Side-chain replacements in a nanobody designed against bovine VWA7

The target is von Willebrand factor A domain-containing protein 7 (VWA7) from Bos taurus.

Target sequence, possibly a single domain: ASSLSFVLDTTGSMGEEINAAKIQARHIVEQRRGTPMEPTQYVLVPFHDPGFGPVFTTSDPDSFWQQLNEMHALGGGDEPEMCLSALELALLHTPPLSDIFVFTDASPKDAFLTNRVESLTQERRCRVTFLVTEDPSRAQGRARREVLSPLRFEPYEAVALASGGEVIFTEDQYIQDVAAIVGDSIADLVTLPL

Starting nanobody, numbered sequentially along the chain: QLQLVESGGGLVQPGGSLRLSCAASGFTFSAAGMAWVRQPHGKGLEYIAMIQYSGSITAYADSVKGRFTISRDNAKNTLYLQMNSLKPEDTAMYYCATPRETGDYMEDYKGQGTQVTVSS

The predicted pose of the binder on its target:
Amino acid sequence: ASSLSFVLDTTGSMGEEINAAKIQARHIVEQRRGTPMEPTQYVLVPFHDPGFGPVFTTSDPDSFWQQLNEMHALGGGDEPEMCLSALELALLHTPPLSDIFVFTDASPKDAFLTNRVESLTQERRCRVTFLVTEDPSRAQGRARREVLSPLRFEPYEAVALASGGEVIFTEDQYIQDVAAIVGDSIADLVTLPL
Amino acid sequence: QLQLVESGGGLVQPGGSLRLSCAASGFTFSAAGMAWVRQPHGKGLEYIAMIQYSGSITAYADSVKGRFTISRDNAKNTLYLQMNSLKPEDTAMYYCATPRETGDYMEDYKGQGTQVTVSS
Repeated sequence: ASSLSFVLDTTGSMGEEINAAKIQARHIVEQRRGTPMEPTQYVLVPFHDPGFGPVFTTSDPDSFWQQLNEMHALGGGDEPEMCLSALELALLHTPPLSDIFVFTDASPKDAFLTNRVESLTQERRCRVTFLVTEDPSRAQGRARREVLSPLRFEPYEAVALASGGEVIFTEDQYIQDVAAIVGDSIADLVTLPL
Repeated sequence: QLQLVESGGGLVQPGGSLRLSCAASGFTFSAAGMAWVRQPHGKGLEYIAMIQYSGSITAYADSVKGRFTISRDNAKNTLYLQMNSLKPEDTAMYYCATPRETGDYMEDYKGQGTQVTVSS
């Protein structure tokens, strides 16, 4: 038995990603309802700047779906967020041998937690897959002088590598399709090449 | 102890080529992403290329796409930048970079750089 665990960036730019998580969850629930592969637990941890959490956990897929439906993108922009803090919290509440999916368009504000989170994925034996709707080569914000390092997503790469998962970079217009493909493989190990 | 040493810069005519090298030590190179960053004299930094730890994924700034190629040799702890079809606008100090935790942050550590000058 495993959980379906989501770590969701809920900043104002994340409308498509929240919808993608809803679609993925619905697909998994419908495909597995009444079978031995049905997730026994559902975990949701939202994050934004400056906050993250609370953890939502349920054994009822309908309650989980309802919780996702009530989520809305909040204010904020493309700023770094507390992603790794939220992921740590999710790892502490996710059963061992589960998959965790992280949806974000921003690099982490809390990169100092990278080693801690890597260790926790190994202890909990969870696989972490990041769905990032951003181009790491984007060097500057559109109307800004800020220079963005293409290495700003390295903490996610490190965690994914340690856990046996991956980081998938995609665009807003494709995130729902990518999430559906990843969701179809949640019980089977199918890596989306890029 | 982390150290990045760039080399291979020099003076080249427009249309020419150069290959930059970056020797890395003091960290697990094969587990770290790497980037090339340039700074024209009196101007800000511009990230121009990035390569994932394995070499499988690369990314480039629009200003260098199709002309520059980033690569790495994990057995030799060395990062490379092949620069073709060089233009005067490519004149800059070139640095290699990798993420480093500093206290409570992650920031890019850069070497001392190597100068590339493209002039007739």

All structures and effects on binding are computed, and none has been measured.

(1) The first candidate is A31N+Y53G. In the starting binder, A31 has no steady partner, while Y53 rests against target L161. With these replacements, predicted binding is down relative to the start, which remains the incumbent. The candidate cannot be placed reliably on the target. Removing the ring that covers target L161 is a plausible cause, although the two replacements are not separated.

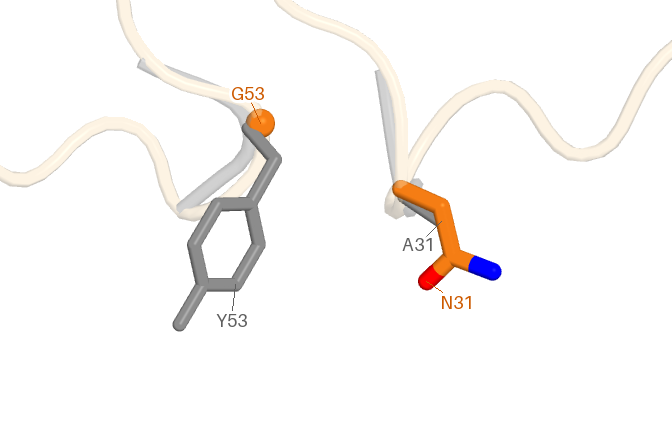
Y53G and A31N, with the old binder laid onto the new pose and no target residue near enough to draw; close-ups show old side chains in gray, new ones in orange and target residues in blue. Each close-up shows one of several predicted models, with close polar atoms joined by dashes; the description keeps to bonds found in a majority of the models.

(2) A31G+A59Y changes the same unengaged A31 together with binder A59, which lies against target S137. Checked in silico, the pair looks like a downgrade and is set aside. No dependable bound arrangement emerges, so contacts cannot explain the result. Glycine may loosen the binder's first loop, but neither replacement is examined alone.

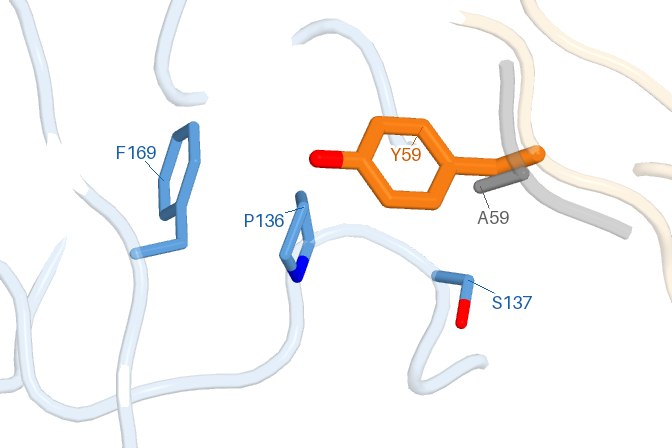
A59Y with target P136, S137 and F169.

(3) A31S+E101Y again alters A31, this time with binder E101, which only grazes target F112, T114 and N115. The predicted affinity far exceeds that of the incumbent, and both replacements are carried forward. S31 brushes target L161, and Y101 settles against target T114. An aromatic ring probably suits this helical surface better than a carboxylate with no charged partner, though serine may share the credit.

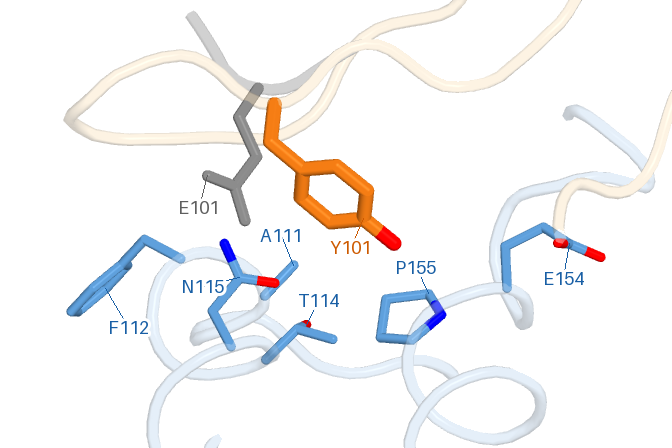
E101Y with target A111, F112, T114, N115, E154 and P155.

(4) S31A+P99S replaces binder S31, at the fringe of target L161, and binder P99, which sits against target L151 and E154. This candidate is expected to bind far more loosely than the incumbent, and its position on the target is uncertain. Serine lacks proline's nonpolar ring and backbone constraint, so it may weaken both the contact and the shape of the binder's third loop. A contribution from S31A cannot be excluded.

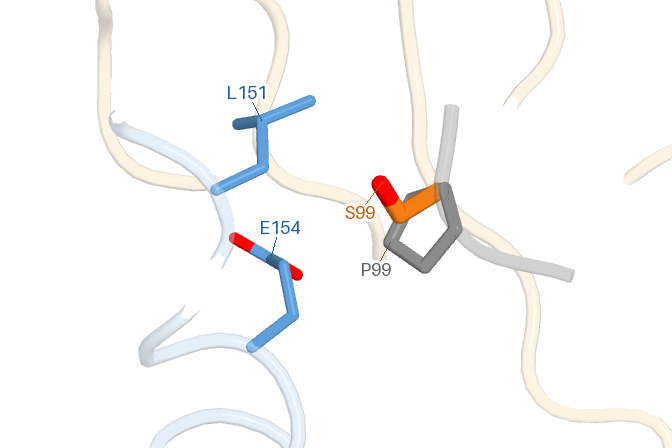
P99S with target L151 and E154.

(5) D104I replaces a binder aspartate that makes marginal contact with target F112. With isoleucine there, modelled binding is down, and the incumbent stays. I104 engages target F112 no more closely. Elsewhere, binder Y101 gains target A111 and P155, while binder Y47 loses target L148. These shifts do not clearly explain the decline, but added hydrophobicity alone seems insufficient at this position.

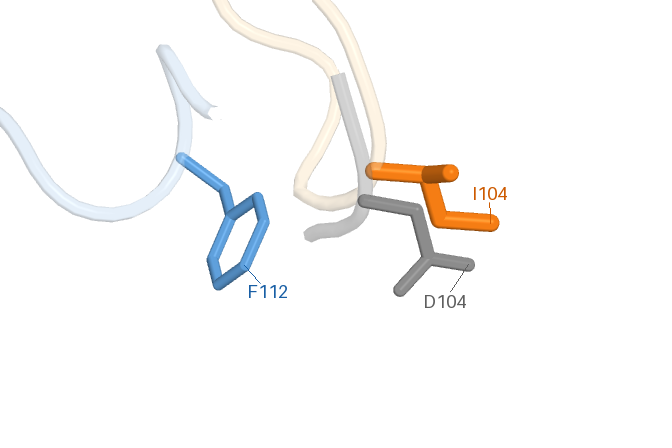
D104I with target F112.

(6) Q52H+Y105F changes binder Q52, which hydrogen-bonds to target E157, and binder Y105, which skims target F112. On computation, the pair appears to be a severe downgrade and is dropped. No convincing complex is obtained. Histidine may fail to reproduce the reach and geometry of the glutamine amide, although loss of the tyrosine hydroxyl could also matter.

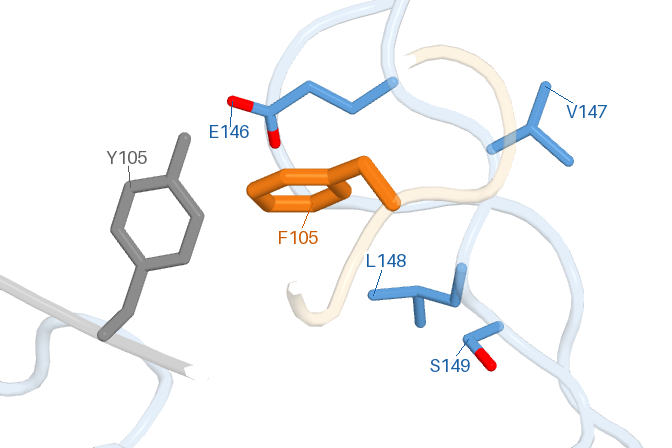
Y105F with target E146, V147, L148 and S149, the old binder laid onto the new pose.

(7) D104F+M106Q replaces binder D104, at the edge of target F112, and binder M106, which in the incumbent lies against target R152 and P155. The computed affinity slightly trails that of the incumbent, which is retained. F104 now packs against target F112, while Q106 keeps target R152 and hydrogen-bonds to the backbone of target L151. Binder Y101 adds target A111 and P155, and binder Y105 reaches target P80. However, binder Y47 and M50 part from target L148 and P136, respectively, and binder Q52 loses its hydrogen bond to target E157. The local gains appear to be offset across the interface.

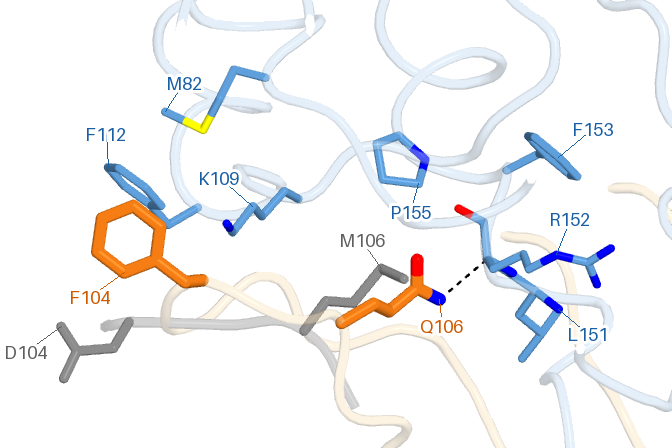
M106Q and D104F with nearby target residues, including F112, L151, R152 and P155.

(8) A59Y+D104W enlarges binder A59, which touches target S137, and binder D104, still only marginally in contact with target F112. This candidate is predicted to bind more tightly and becomes the incumbent. Y59 covers target P136 and S137, and W104 spreads over target M82, K109, D110 and F112. Binder M50 trades target P136 for L151, and binder Y101 adds target E154 and P155. The large rings plausibly reach surface that the shorter residues cannot, but their shares are unresolved. A59Y also occurs in candidate 2, so its presence alone does not decide the outcome.

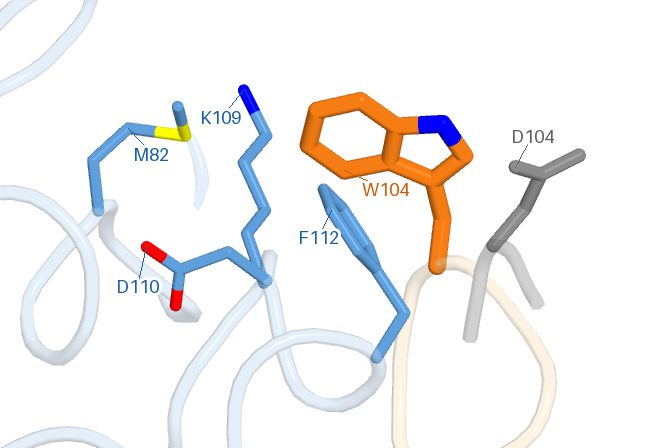
D104W with target M82, K109, D110 and F112, the old binder laid onto the new pose.

(9) S31W replaces the binder serine that lightly touches target L161. With tryptophan there, predicted binding is sharply down, and serine is kept. The binder no longer adopts a well-defined position on the target. The bulky double ring may be hard to accommodate here, though no reliable contacts are available to confirm this.

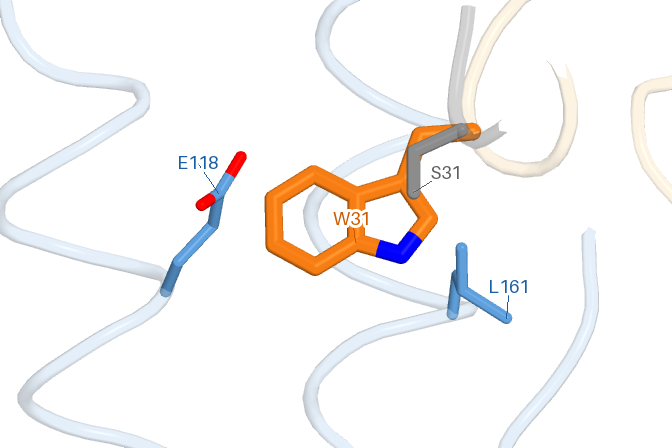
S31W with target E118 and L161.

(10) Y59A+D108H changes binder Y59, which covers target P136 and S137, and binder D108, which hydrogen-bonds to target S149 and lies against target L151. Evaluated in silico, the pair looks like a major downgrade, and the incumbent stands. No trustworthy binding geometry results. Alanine gives up the ring's surface, and histidine may be a poor substitute for a compact hydrogen-bond acceptor; either or both could be responsible.

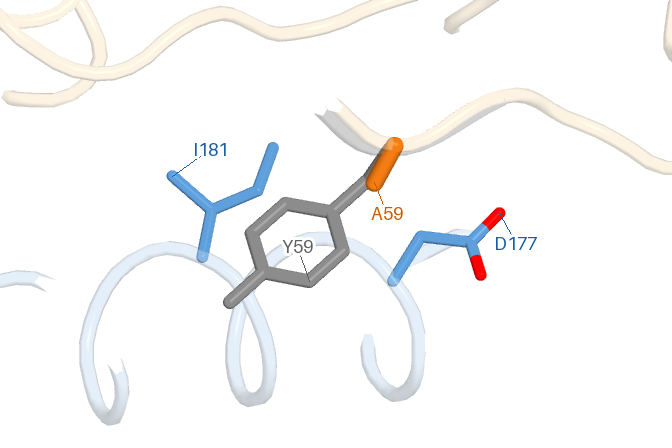
Y59A with target D177 and I181, the old binder laid onto the new pose.

(11) M50Y replaces a binder methionine that rests on target P150 and L151. The modelled affinity exceeds that of the incumbent, and the replacement is carried forward. Y50 keeps both partners, and it also packs against target E154 and hydrogen-bonds to it. Binder M106 gains target A111, whereas binder Y101 loses target E154 and P155, and a backbone hydrogen bond between binder G103 and target F112 disappears. Tyrosine probably suits this mixed surface because its ring preserves the nonpolar contact while its hydroxyl serves the neighbouring glutamate.

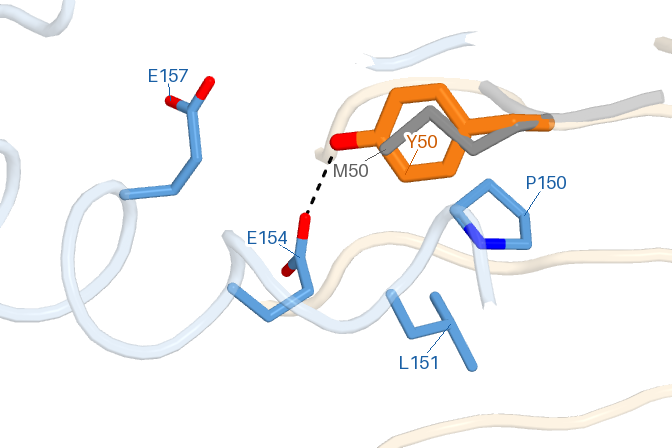
M50Y with target P150, L151, E154 and E157.

(12) S31Y changes the binder serine at the margin of target L161. This candidate is expected to bind about as tightly as the incumbent, which is left unchanged. Y31 makes fuller contact with target L161, without evident benefit. Since one large ring is tolerated, the result for S31W may reflect tryptophan's particular size and shape, or the earlier background with M50.

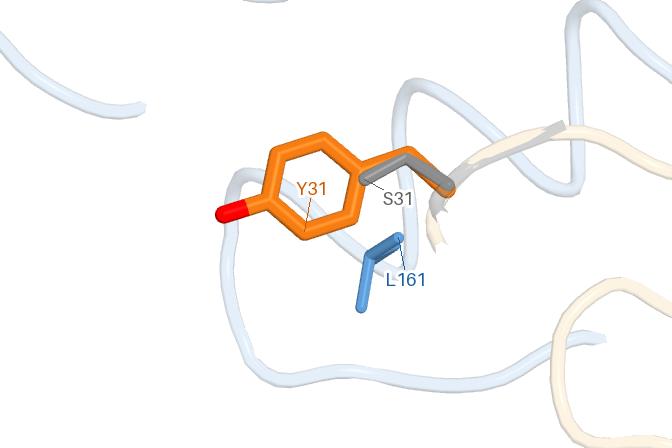
S31Y with target L161.

(13) P99H replaces the binder proline seated against target L151 and E154. With histidine there, computed binding is far down, and proline stays. The bound arrangement is again unresolved. This single replacement agrees with the result for the pair containing P99S, suggesting that the position depends on proline's compact ring, its restraint of the loop, or both.

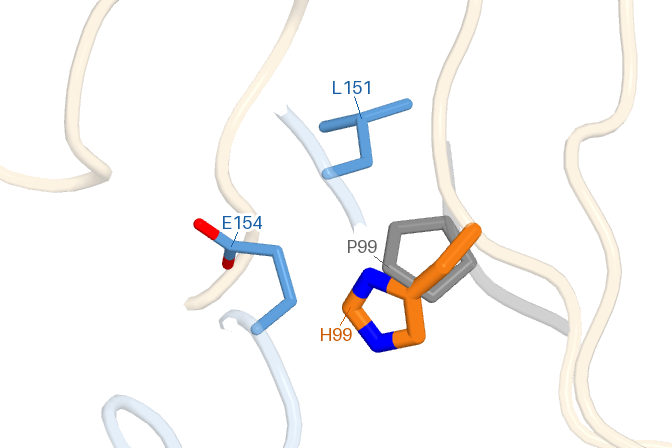
P99H with target L151 and E154.

(14) Y59I+Y101N replaces binder Y59, on target P136 and S137, and binder Y101, on target T114. Checked computationally, the pair looks like a downgrade and is not adopted. I59 keeps both partners, but N101 has no steady one. Binder W104 gains contact with target T114 and E154 and a hydrogen bond to target N115, while binder M106 loses target A111 and P155. Loss of the ring at position 101 is the likelier cause, in keeping with candidate 3, although it is not isolated.

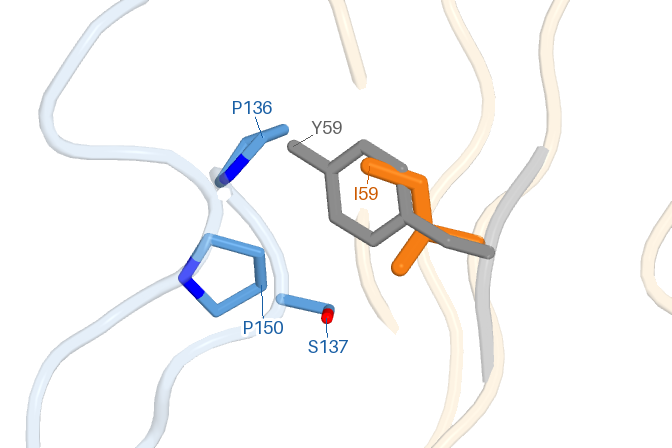
Y59I with target P136, S137 and P150.

The best design overall is candidate 11, which carries A31S+M50Y+A59Y+E101Y+D104W. It is predicted to bind far better than the start, and its interface is modelled with confidence.

Final sequence: QLQLVESGGGLVQPGGSLRLSCAASGFTFSSAGMAWVRQPHGKGLEYIAYIQYSGSITYYADSVKGRFTISRDNAKNTLYLQMNSLKPEDTAMYYCATPRYTGWYMEDYKGQGTQVTVSS

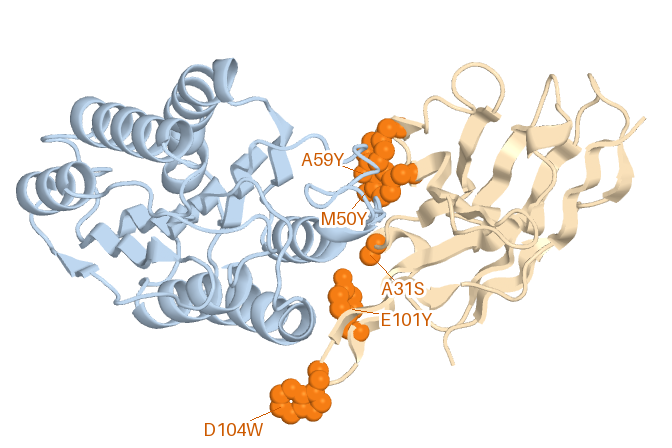
The whole final complex, with the target in pale blue, the binder in pale orange and the side chains that differ from the start as orange spheres.

The predictions favor a binder that covers the target's loop and helix from V147 to L161 with close packing and well-placed hydrogen bonds. Binder A35, Y47, Y50 and P99 surround target P150 and L151 and their neighbours, while binder Y53 covers target L161 and binder M106 spans target A111 and P155. The acidic target residues take hydrogen-bond donors: the binder's Y50 and G33 backbone at E154, and its Q52 at E157. Binder D108 pairs with target S149. Single replacements give the clearest support to tyrosine at binder position 50 and proline at 99.

Around this core, the predictions favor aromatic binder residues, namely Y59 on target P136 and S137, Y101 on target T114, and W104. Each enters as part of a pair, and the contacts W104 first makes around target F112 are not among the established ones in the final complex. Binder position 31 accepts serine or tyrosine about equally. The predictions argue against tryptophan at 31, histidine at 99 and isoleucine at 104 and, less directly, against disturbing binder Q52, Y53, Y101 or D108.